Q: The target is a GIY-YIG domain-containing protein from the Parcubacteria group.

Target sequence: MDSGIVYLLFSLKDHKTYLGSTDNLDRRMGEHNAGKTFSTKNRRPLKLVYKEIFDTILEARNRERYLKSRKGRKELRDIFISLNIGE

Starting nanobody, numbered sequentially like the target: QVQLQESGGGLVQAGDSLRLSCTTSGSISSFIYLGWFRQAPGEEREFGASIFNRLGTDYADSVKGRFTISRDNAKNTVYLQMNSLKAEDTAVYYCAAVRPNLRDPDDTLDYWGQGTQVTVSS

Predicted starting complex, target first:
């Protein structure tokens, strides 16, 4: 039974974000950094700025889907703003 | 309107050090990201170094170990200390600052300076 991770990346190139989910964050970050992910290969370098850990990958996929929905995008914005408050 | 102003560029010899400064018109602590980019003649602007608030610093491989980004919140200034300069470091250096866009969670507000020229002669 593998845990799941929802993660938020910030592009140092275009200054916009990318939201994803995975069962192995270290492997997935390696794939992003190596340019093996079509949606992010031209947006490198990428920085991990937030993650959430779940008991299962299914839960992480559901969380990712929610955060990409119209309602969930407001929560995603609040998450990104909270990174600024921490100074 | 946030304004960024770079200073400290100039002509130096290979092996020299140089410190760039970027002063912001607003509080520097209001930004989640502060960075330095550079553009050599005929090339695209490329990432050099950054401070992401709470999450630390990042460097391009080409400058790791030679360049250091830092900031002074009281002076609203971010610095780029450049050591062991090489001819390939010749470029216009730009400061950038980023905040979240409060109206669009997928977007950001970014601000750029006008740039300062660094020329490294051999």
């Amino acid at each position: 039974m593998d845990s799941g991770i929802v993660y938020l990346l910030f592009s140092l190139k275009d200054h916009k974000t990318y939201l994803g989910s995975t069962d192995n964050l270290d492997r997935r970050m390696g794939e992003h950094n190596a340019g093996k992910t079509f949606s992010t290969k031209n947006r490198r370098p990428l920085k991990l700025v937030y993650k959430e850990i779940f008991d299962t990958i299914l839960e992480a996929r559901n969380r990712e889907r929610y955060l990409k929905s119209r309602k969930g995008r407001k929560e995603l914005r609040d998450i990104f703003i909270s990174l600024n408050i921490g100074e | 309107q946030v304004q960024l102003q770079e200073s400290g560029g100039g002509l130096v010899q290979a092996g020299d050090s140089l410190r760039l400064s970027c002063t912001t018109s607003g509080s520097i602590s209001s930004f989640i990201y502060l960075g330095w980019f550079r553009q050599a003649p005929g090339e695209e602007r490329e990432f050099g170094a950054s401070i992401f608030n709470r999450l630390g610093t990042d460097y391009a491989d080409s400058v790791k170990g030679r360049f250091t980004i830092s900031r002074d919140n009281a002076k609203n200034t971010v610095y780029l200390q450049m050591n062991s300069l090489k001819a390939e470091d010749t470029a216009v250096y730009y400061c950038a600052a980023v905040r979240p866009n409060l109206r669009d969670p997928d977007d950001t507000l970014d601000y750029w300076g006008q740039g300062t020229q660094v020329t490294v002669s051999s």

A: All structures and binding outcomes here are predictions from modelled complexes, not measurements.

Q: The first step puts L55→G and D107→R into the starting binder, our initial template. Are they tolerated without loss of predicted affinity?

A: No, predicted affinity falls, and the template stays. L55 in CDR2 lies against target K47 and V49, while D107 in CDR3 forms a salt bridge with target K16. Glycine removes the packing side chain, and arginine would put like charges together. Either could hurt, but the variant has no reliable pose to inspect.

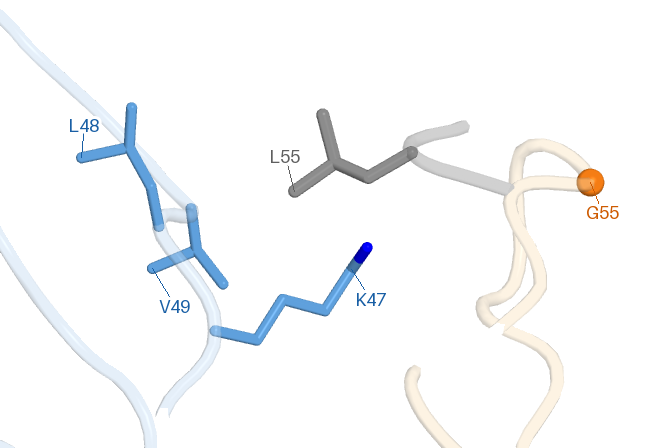
L55→G overlaid on the template's pose near target K47, L48 and V49, with the old side chain gray, the new orange and target residues blue. Here and below, any dashes link polar atoms that lie close in one sampled model; some don't hold up in repeat predictions, and the text doesn't count them.

Q: What's the predicted binding outcome of N101→R with D110→T, both in CDR3?

A: An improvement, and this becomes the template. Binder position 101 only grazes target R77 before and after. T110 keeps the aspartate's hydrogen bond to target H15 and also packs against it, although binder L55 loses its packing on target K47. Threonine's mix of hydroxyl and methyl may suit the histidine, but neither replacement can take sole credit.

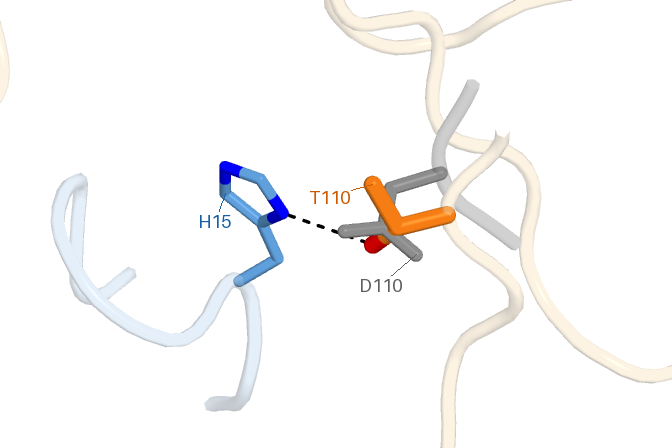
D110→T beside target H15.

Q: Rate F31→L with N53→Y as a modification to binding.

A: Neutral, the prediction says, so neither is kept. Position 31 in CDR1 stays at the fringe. In CDR2, Y53 gives up the asparagine's hydrogen bond to the backbone of target N84 and rests on target G86, which binder R54 no longer does. The new packing may offset those losses.

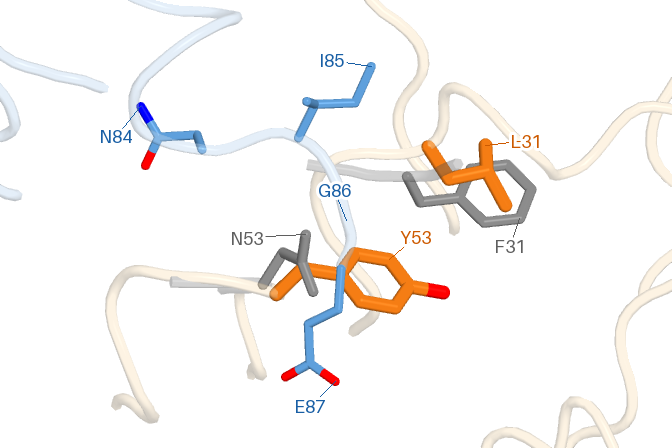
N53→Y and F31→L near target N84, I85, G86 and E87.

Q: In the model, do L55→V and P105→Y tighten or loosen the complex?

A: They loosen it greatly and are dropped. In the template, L55 touches target V49 and bonds through its backbone to target K47, while P105 in CDR3 sits against the target's helical R73 and R77. Valine may reach less well, or tyrosine may be too bulky. With no dependable pose, the cause stays open.

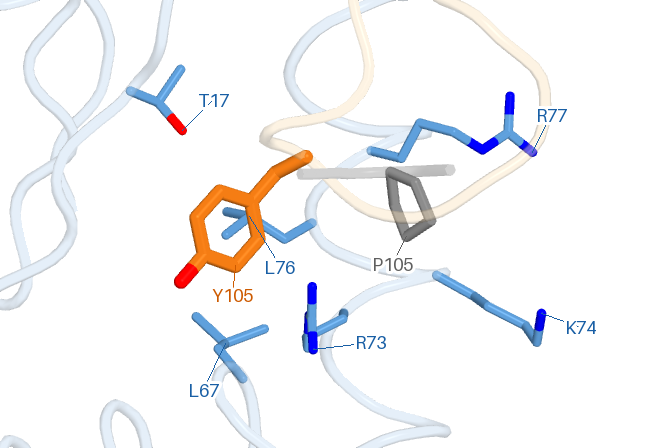
P105→Y overlaid on the template's pose among target T17, L67, R73, K74, L76 and R77.

Q: Is the variant with P100→M and T110→Y predicted to be a poorer binder than the template?

A: Yes, far poorer, and it is set aside. Binder P100 rests on target I81, and T110 both bonds to and packs against target H15. Methionine removes a ring that restrains CDR3, and tyrosine carries its hydroxyl much farther out. Both could disrupt the fit, though the model cannot place this variant with confidence.

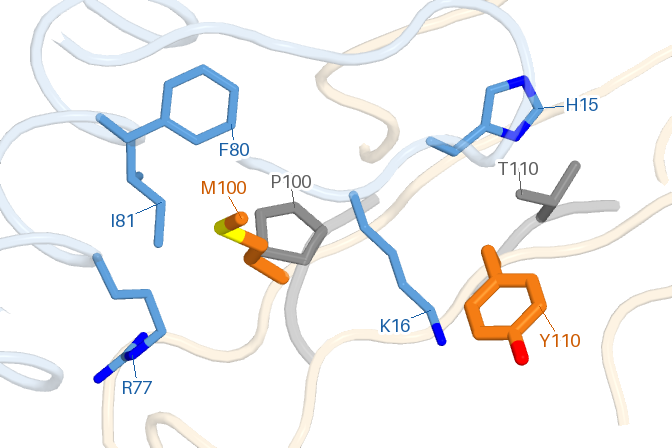
P100→M and T110→Y near target H15, K16, R77, F80 and I81.

Q: What's the predicted effect of I32→P with N53→R?

A: Negative, so the template stands. I32 in CDR1 packs against target F80 and N84, and hydrogen-bonds to N84 through its backbone. Binder N53 bonds to that same residue's backbone. Proline has no backbone NH and arginine is much longer than asparagine, so both might disturb this cluster. No trustworthy pose emerges.

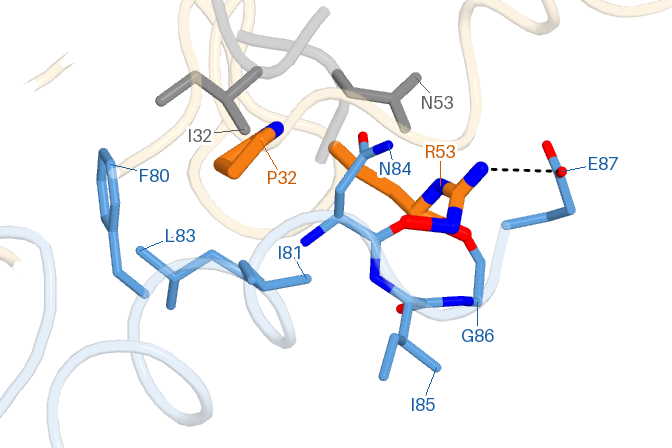
N53→R and I32→P near target F80, I81, L83, N84, I85, G86 and E87.

Q: Is Y33→K in CDR1 tolerated without loss of predicted affinity?

A: Yes, and predicted affinity even improves greatly, making this the template. The tyrosine packs against target F10, L12 and H15. Lysine still lies along F10 and H15, and adds hydrogen bonds to H15 and the backbone of L12. Its flexible carbon chain seems to supply the packing while its amino group reaches polar partners.

The neighbours adjust too. Binder I32 trades packing on target N84 for F10 and I81, and binder F52 reaches N84. Binder R54 and W112 lose touch with target G86 and H15, respectively.

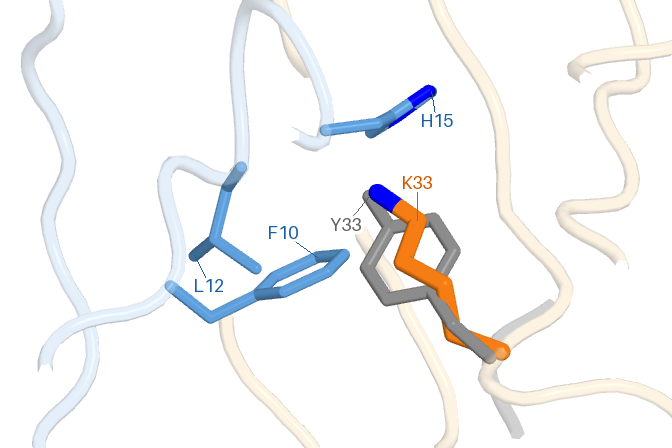
Y33→K beside target F10, L12 and H15.

Q: What's the binding outcome of R101→S in the model?

A: A large reduction, and arginine stays. In this template, R101 hydrogen-bonds through its backbone to target R77, whereas serine scarcely contacts it. Farther off, binder I32 leaves target I81, and binder F52 and N53 lose contacts with target N84. Serine has the same backbone atoms, so arginine probably helps indirectly, perhaps by shaping CDR3.

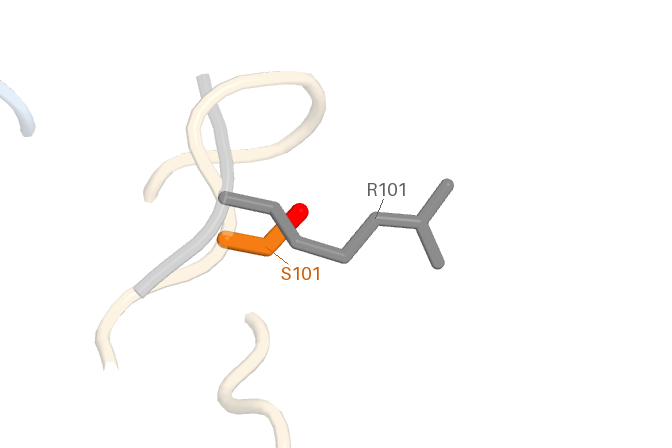
R101→S, with no target residue close enough to draw.

Q: Rate K33→Y together with R101→S.

A: Very harmful, by the prediction, and neither is kept. Y33 packs against target F10, L12 and H15 again but lacks lysine's hydrogen bonds, and S101 again loses the bond to target R77. Other contacts shuffle, with binder P100 gaining target F80 and binder F47 losing target P45. Serine alone is already costly, so the previous Y33→K comparison is the cleaner evidence for lysine.

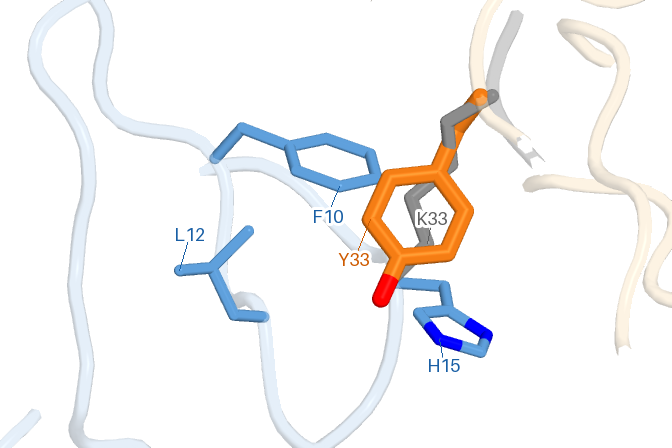
K33→Y beside target F10, L12 and H15.

Q: In the model, do I32→T and R103→K tighten or loosen the complex?

A: They loosen it sharply, leaving the template unchanged. Binder I32 lies on a hydrophobic patch of target F10, F80 and I81, while R103 in CDR3 only brushes target R73 and K74. A smaller, polar threonine on that patch is the likelier culprit, but the pose is uncertain and the replacements are not separated.

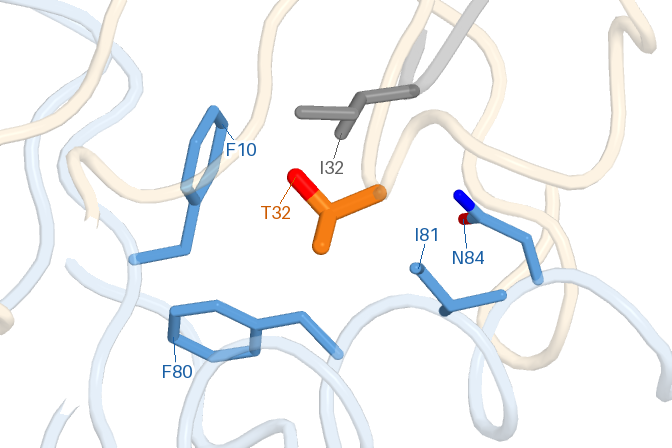
I32→T near target F10, F80, I81 and N84.

Q: Is the P100→S variant expected to bind more poorly than the template?

A: Yes, much more poorly, so proline stays. Its ring packs against target I81 and restricts the CDR3 backbone. The variant finds no convincing pose. Both serine and the earlier methionine lack that ring, which suggests loop shape matters here.

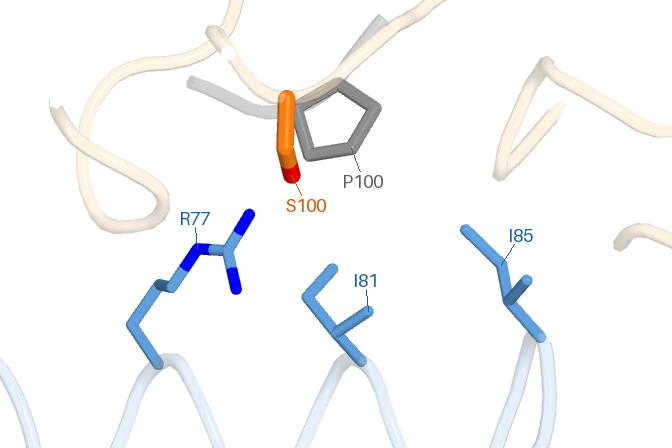
P100→S overlaid on the template's pose near target R77, I81 and I85.

Q: What's the predicted effect of S30→T with N53→M?

A: Strongly negative, and both are discarded. S30 in CDR1 hardly reaches target I85, but binder N53 now packs against target N84 and bonds to it through both backbone and side chain. Methionine cannot replace the amide's bonding, though there is no firm pose to confirm this explanation. The earlier neutral variant with Y53, on another template, cautions against calling asparagine essential.

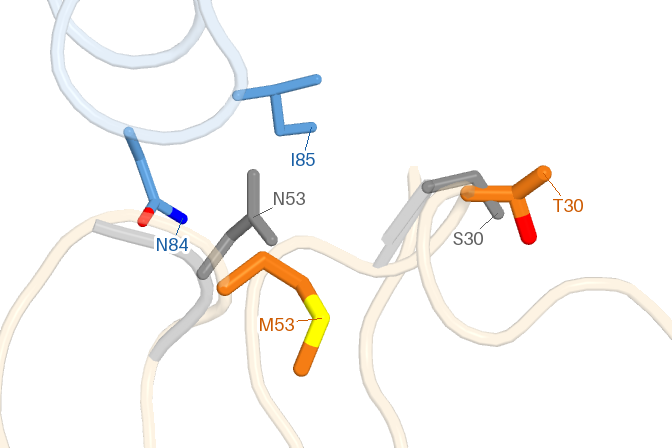
N53→M and S30→T overlaid on the template's pose near target N84 and I85.

Q: Is D106→N in CDR3 tolerated without loss of predicted affinity?

A: No, predicted affinity drops steeply, and aspartate is retained. D106 packs against target K16 and T17, bonds to K16 through its backbone, and bonds to both the backbone and side chain of T17. Asparagine is similar in size but neutral, and swaps an acceptor oxygen for a donor group. That probably suits this basic region poorly, although the variant's placement is unresolved.

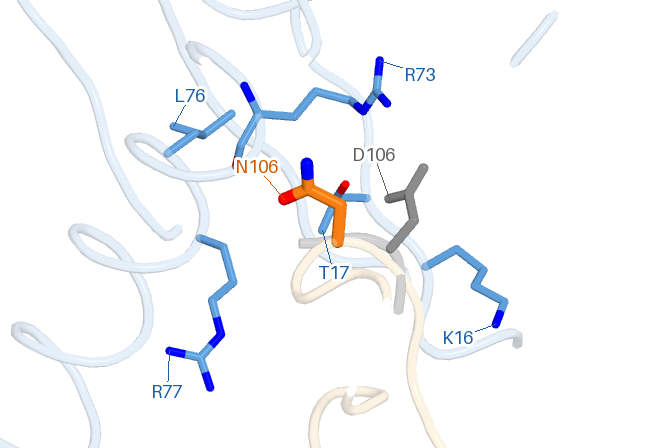
D106→N overlaid on the template's pose near target K16, T17, R73, L76 and R77.

Q: What's the predicted binding outcome of S29→P with R101→L?

A: A large reduction, so we keep the template. Binder S29 has only a glancing contact with target I85, and R101 has its backbone bond to target R77. Proline could distort CDR1, and losing arginine could unsettle CDR3, as suspected with serine. The model offers no secure pose to distinguish these.

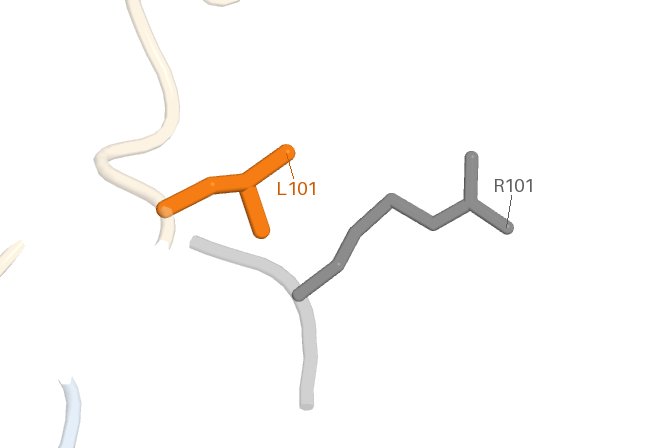
R101→L overlaid on the template's pose, with no target residue close enough to draw.

Q: Rate R101→W with P105→Y.

A: Very harmful, most likely, and neither carries forward. The model cannot settle on a pose. Binder P105 now nestles among target T17, R73, L76 and R77, where tyrosine may not fit, and tryptophan displaces the arginine whose backbone bonds to R77. Y105 appears only alongside other replacements, so its own cost is unknown.

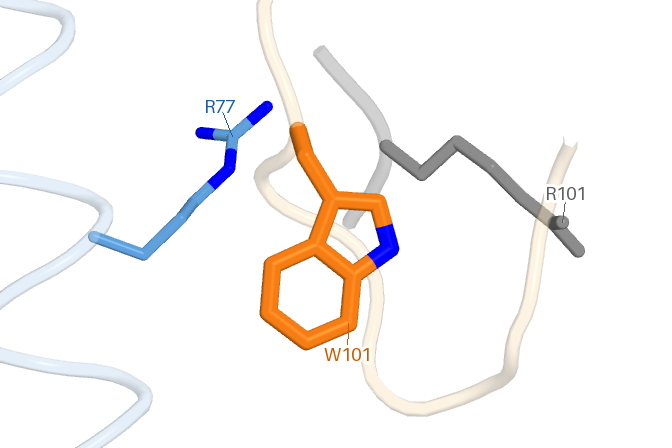
R101→W overlaid on the template's pose beside target R77.

Q: In the model, do D58→T and R103→Q tighten or loosen the complex?

A: They loosen it considerably, and the template holds. D58 in CDR2 packs against target L12 and K47 and forms a salt bridge with K47. Threonine keeps only the L12 contact. Binder Q103 gains packing and a backbone-to-backbone bond with target K74, while binder R54 loses such a bond with target N84. The missing salt bridge plausibly outweighs the gains.

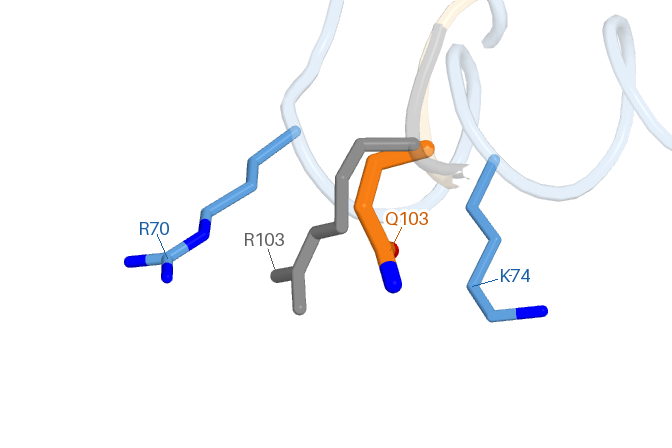
R103→Q near target R70 and K74.

Q: Is the variant with F31→M and P105→I predicted to be a poorer binder than the template?

A: No, it is a better one in the model, and becomes the template. Binder position 31 still just skims target N84 and I85. I105 keeps proline's packing on target T17, L76 and R77, extends to L8 and F80, and exchanges packing on R73 for a backbone-to-backbone hydrogen bond. Binder I32 loses target I81. Isoleucine offers both hydrophobic reach and the backbone NH that proline lacks, making it the likely contributor, though it is not tested alone.

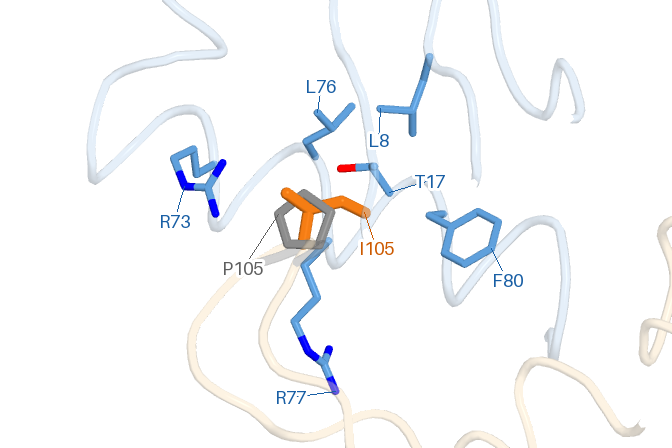
P105→I among target L8, T17, R73, L76, R77 and F80.

Q: What's the predicted effect of S50→M with V98→D?

A: Strongly negative, and neither is adopted. S50 in CDR2 lies at the edge of target L12, and V98 in CDR3 packs against target H15. Methionine may crowd the interface, while aspartate puts a charge in place of a nonpolar contact. Without a credible pose, both remain guesses.

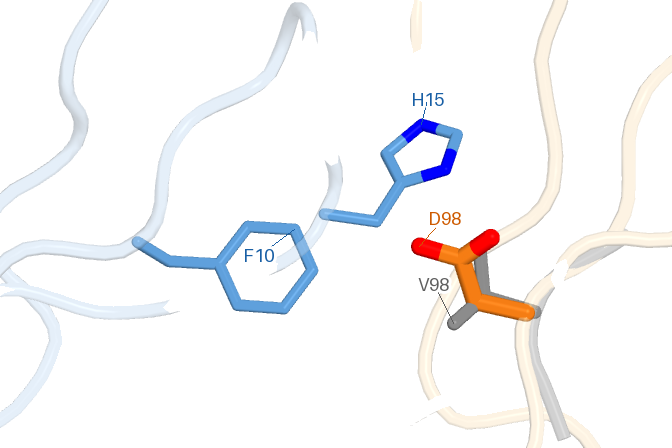
V98→D overlaid on the template's pose near target F10 and H15.

Q: Which design is best overall?

A: The one carrying F31→M, Y33→K, N101→R, P105→I and D110→T. It is predicted to bind far better than the start, with a confidently modelled interface.

Its sequence: QVQLQESGGGLVQAGDSLRLSCTTSGSISSMIKLGWFRQAPGEEREFGASIFNRLGTDYADSVKGRFTISRDNAKNTVYLQMNSLKAEDTAVYYCAAVRPRLRDIDDTLTYWGQGTQVTVSS

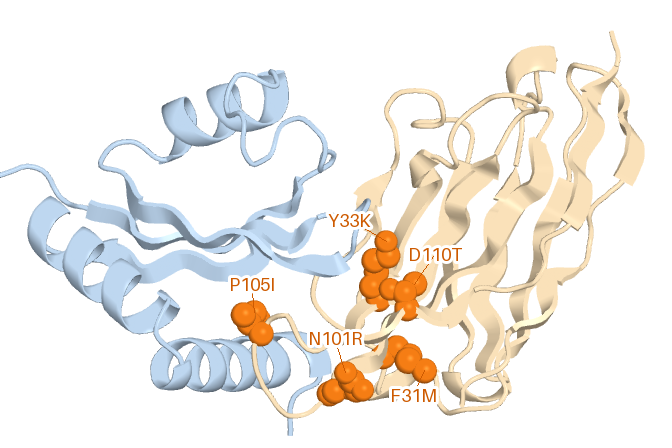
The whole final complex, with the target pale blue, the binder pale orange and side chains that differ from the start as orange spheres.

Q: What does this target want from a binder?

A: The predictions favor aliphatic side chains on its hydrophobic surface: binder I32 against target F10 and F80, I105 against L8, L76 and F80, and L55 against V49. Around target H15 they favor binder K33 and T110, which combine packing with hydrogen bonds, supported by nonpolar V98. Binder F37, F47 and F52 add aromatic packing across target H15, L12 and F10, though they are never varied.

Acidic residues suit the target's basic ones. In the final model, binder D58 pairs with target K47, and D104 and D106 pair with R73, with D106 also bonding to T17. Binder N53 and the backbones of I32 and R54 hold target N84, while P100 and R101 appear to keep CDR3 in shape.

The clearest things to avoid, each predicted to be costly alone, are serine at binder 100 or 101 and asparagine at 106. Paired replacements also argue, less firmly, against removing the charge at 58, shrinking 32 or 55, adding a charge at 98, or placing tyrosine at 105 or 110.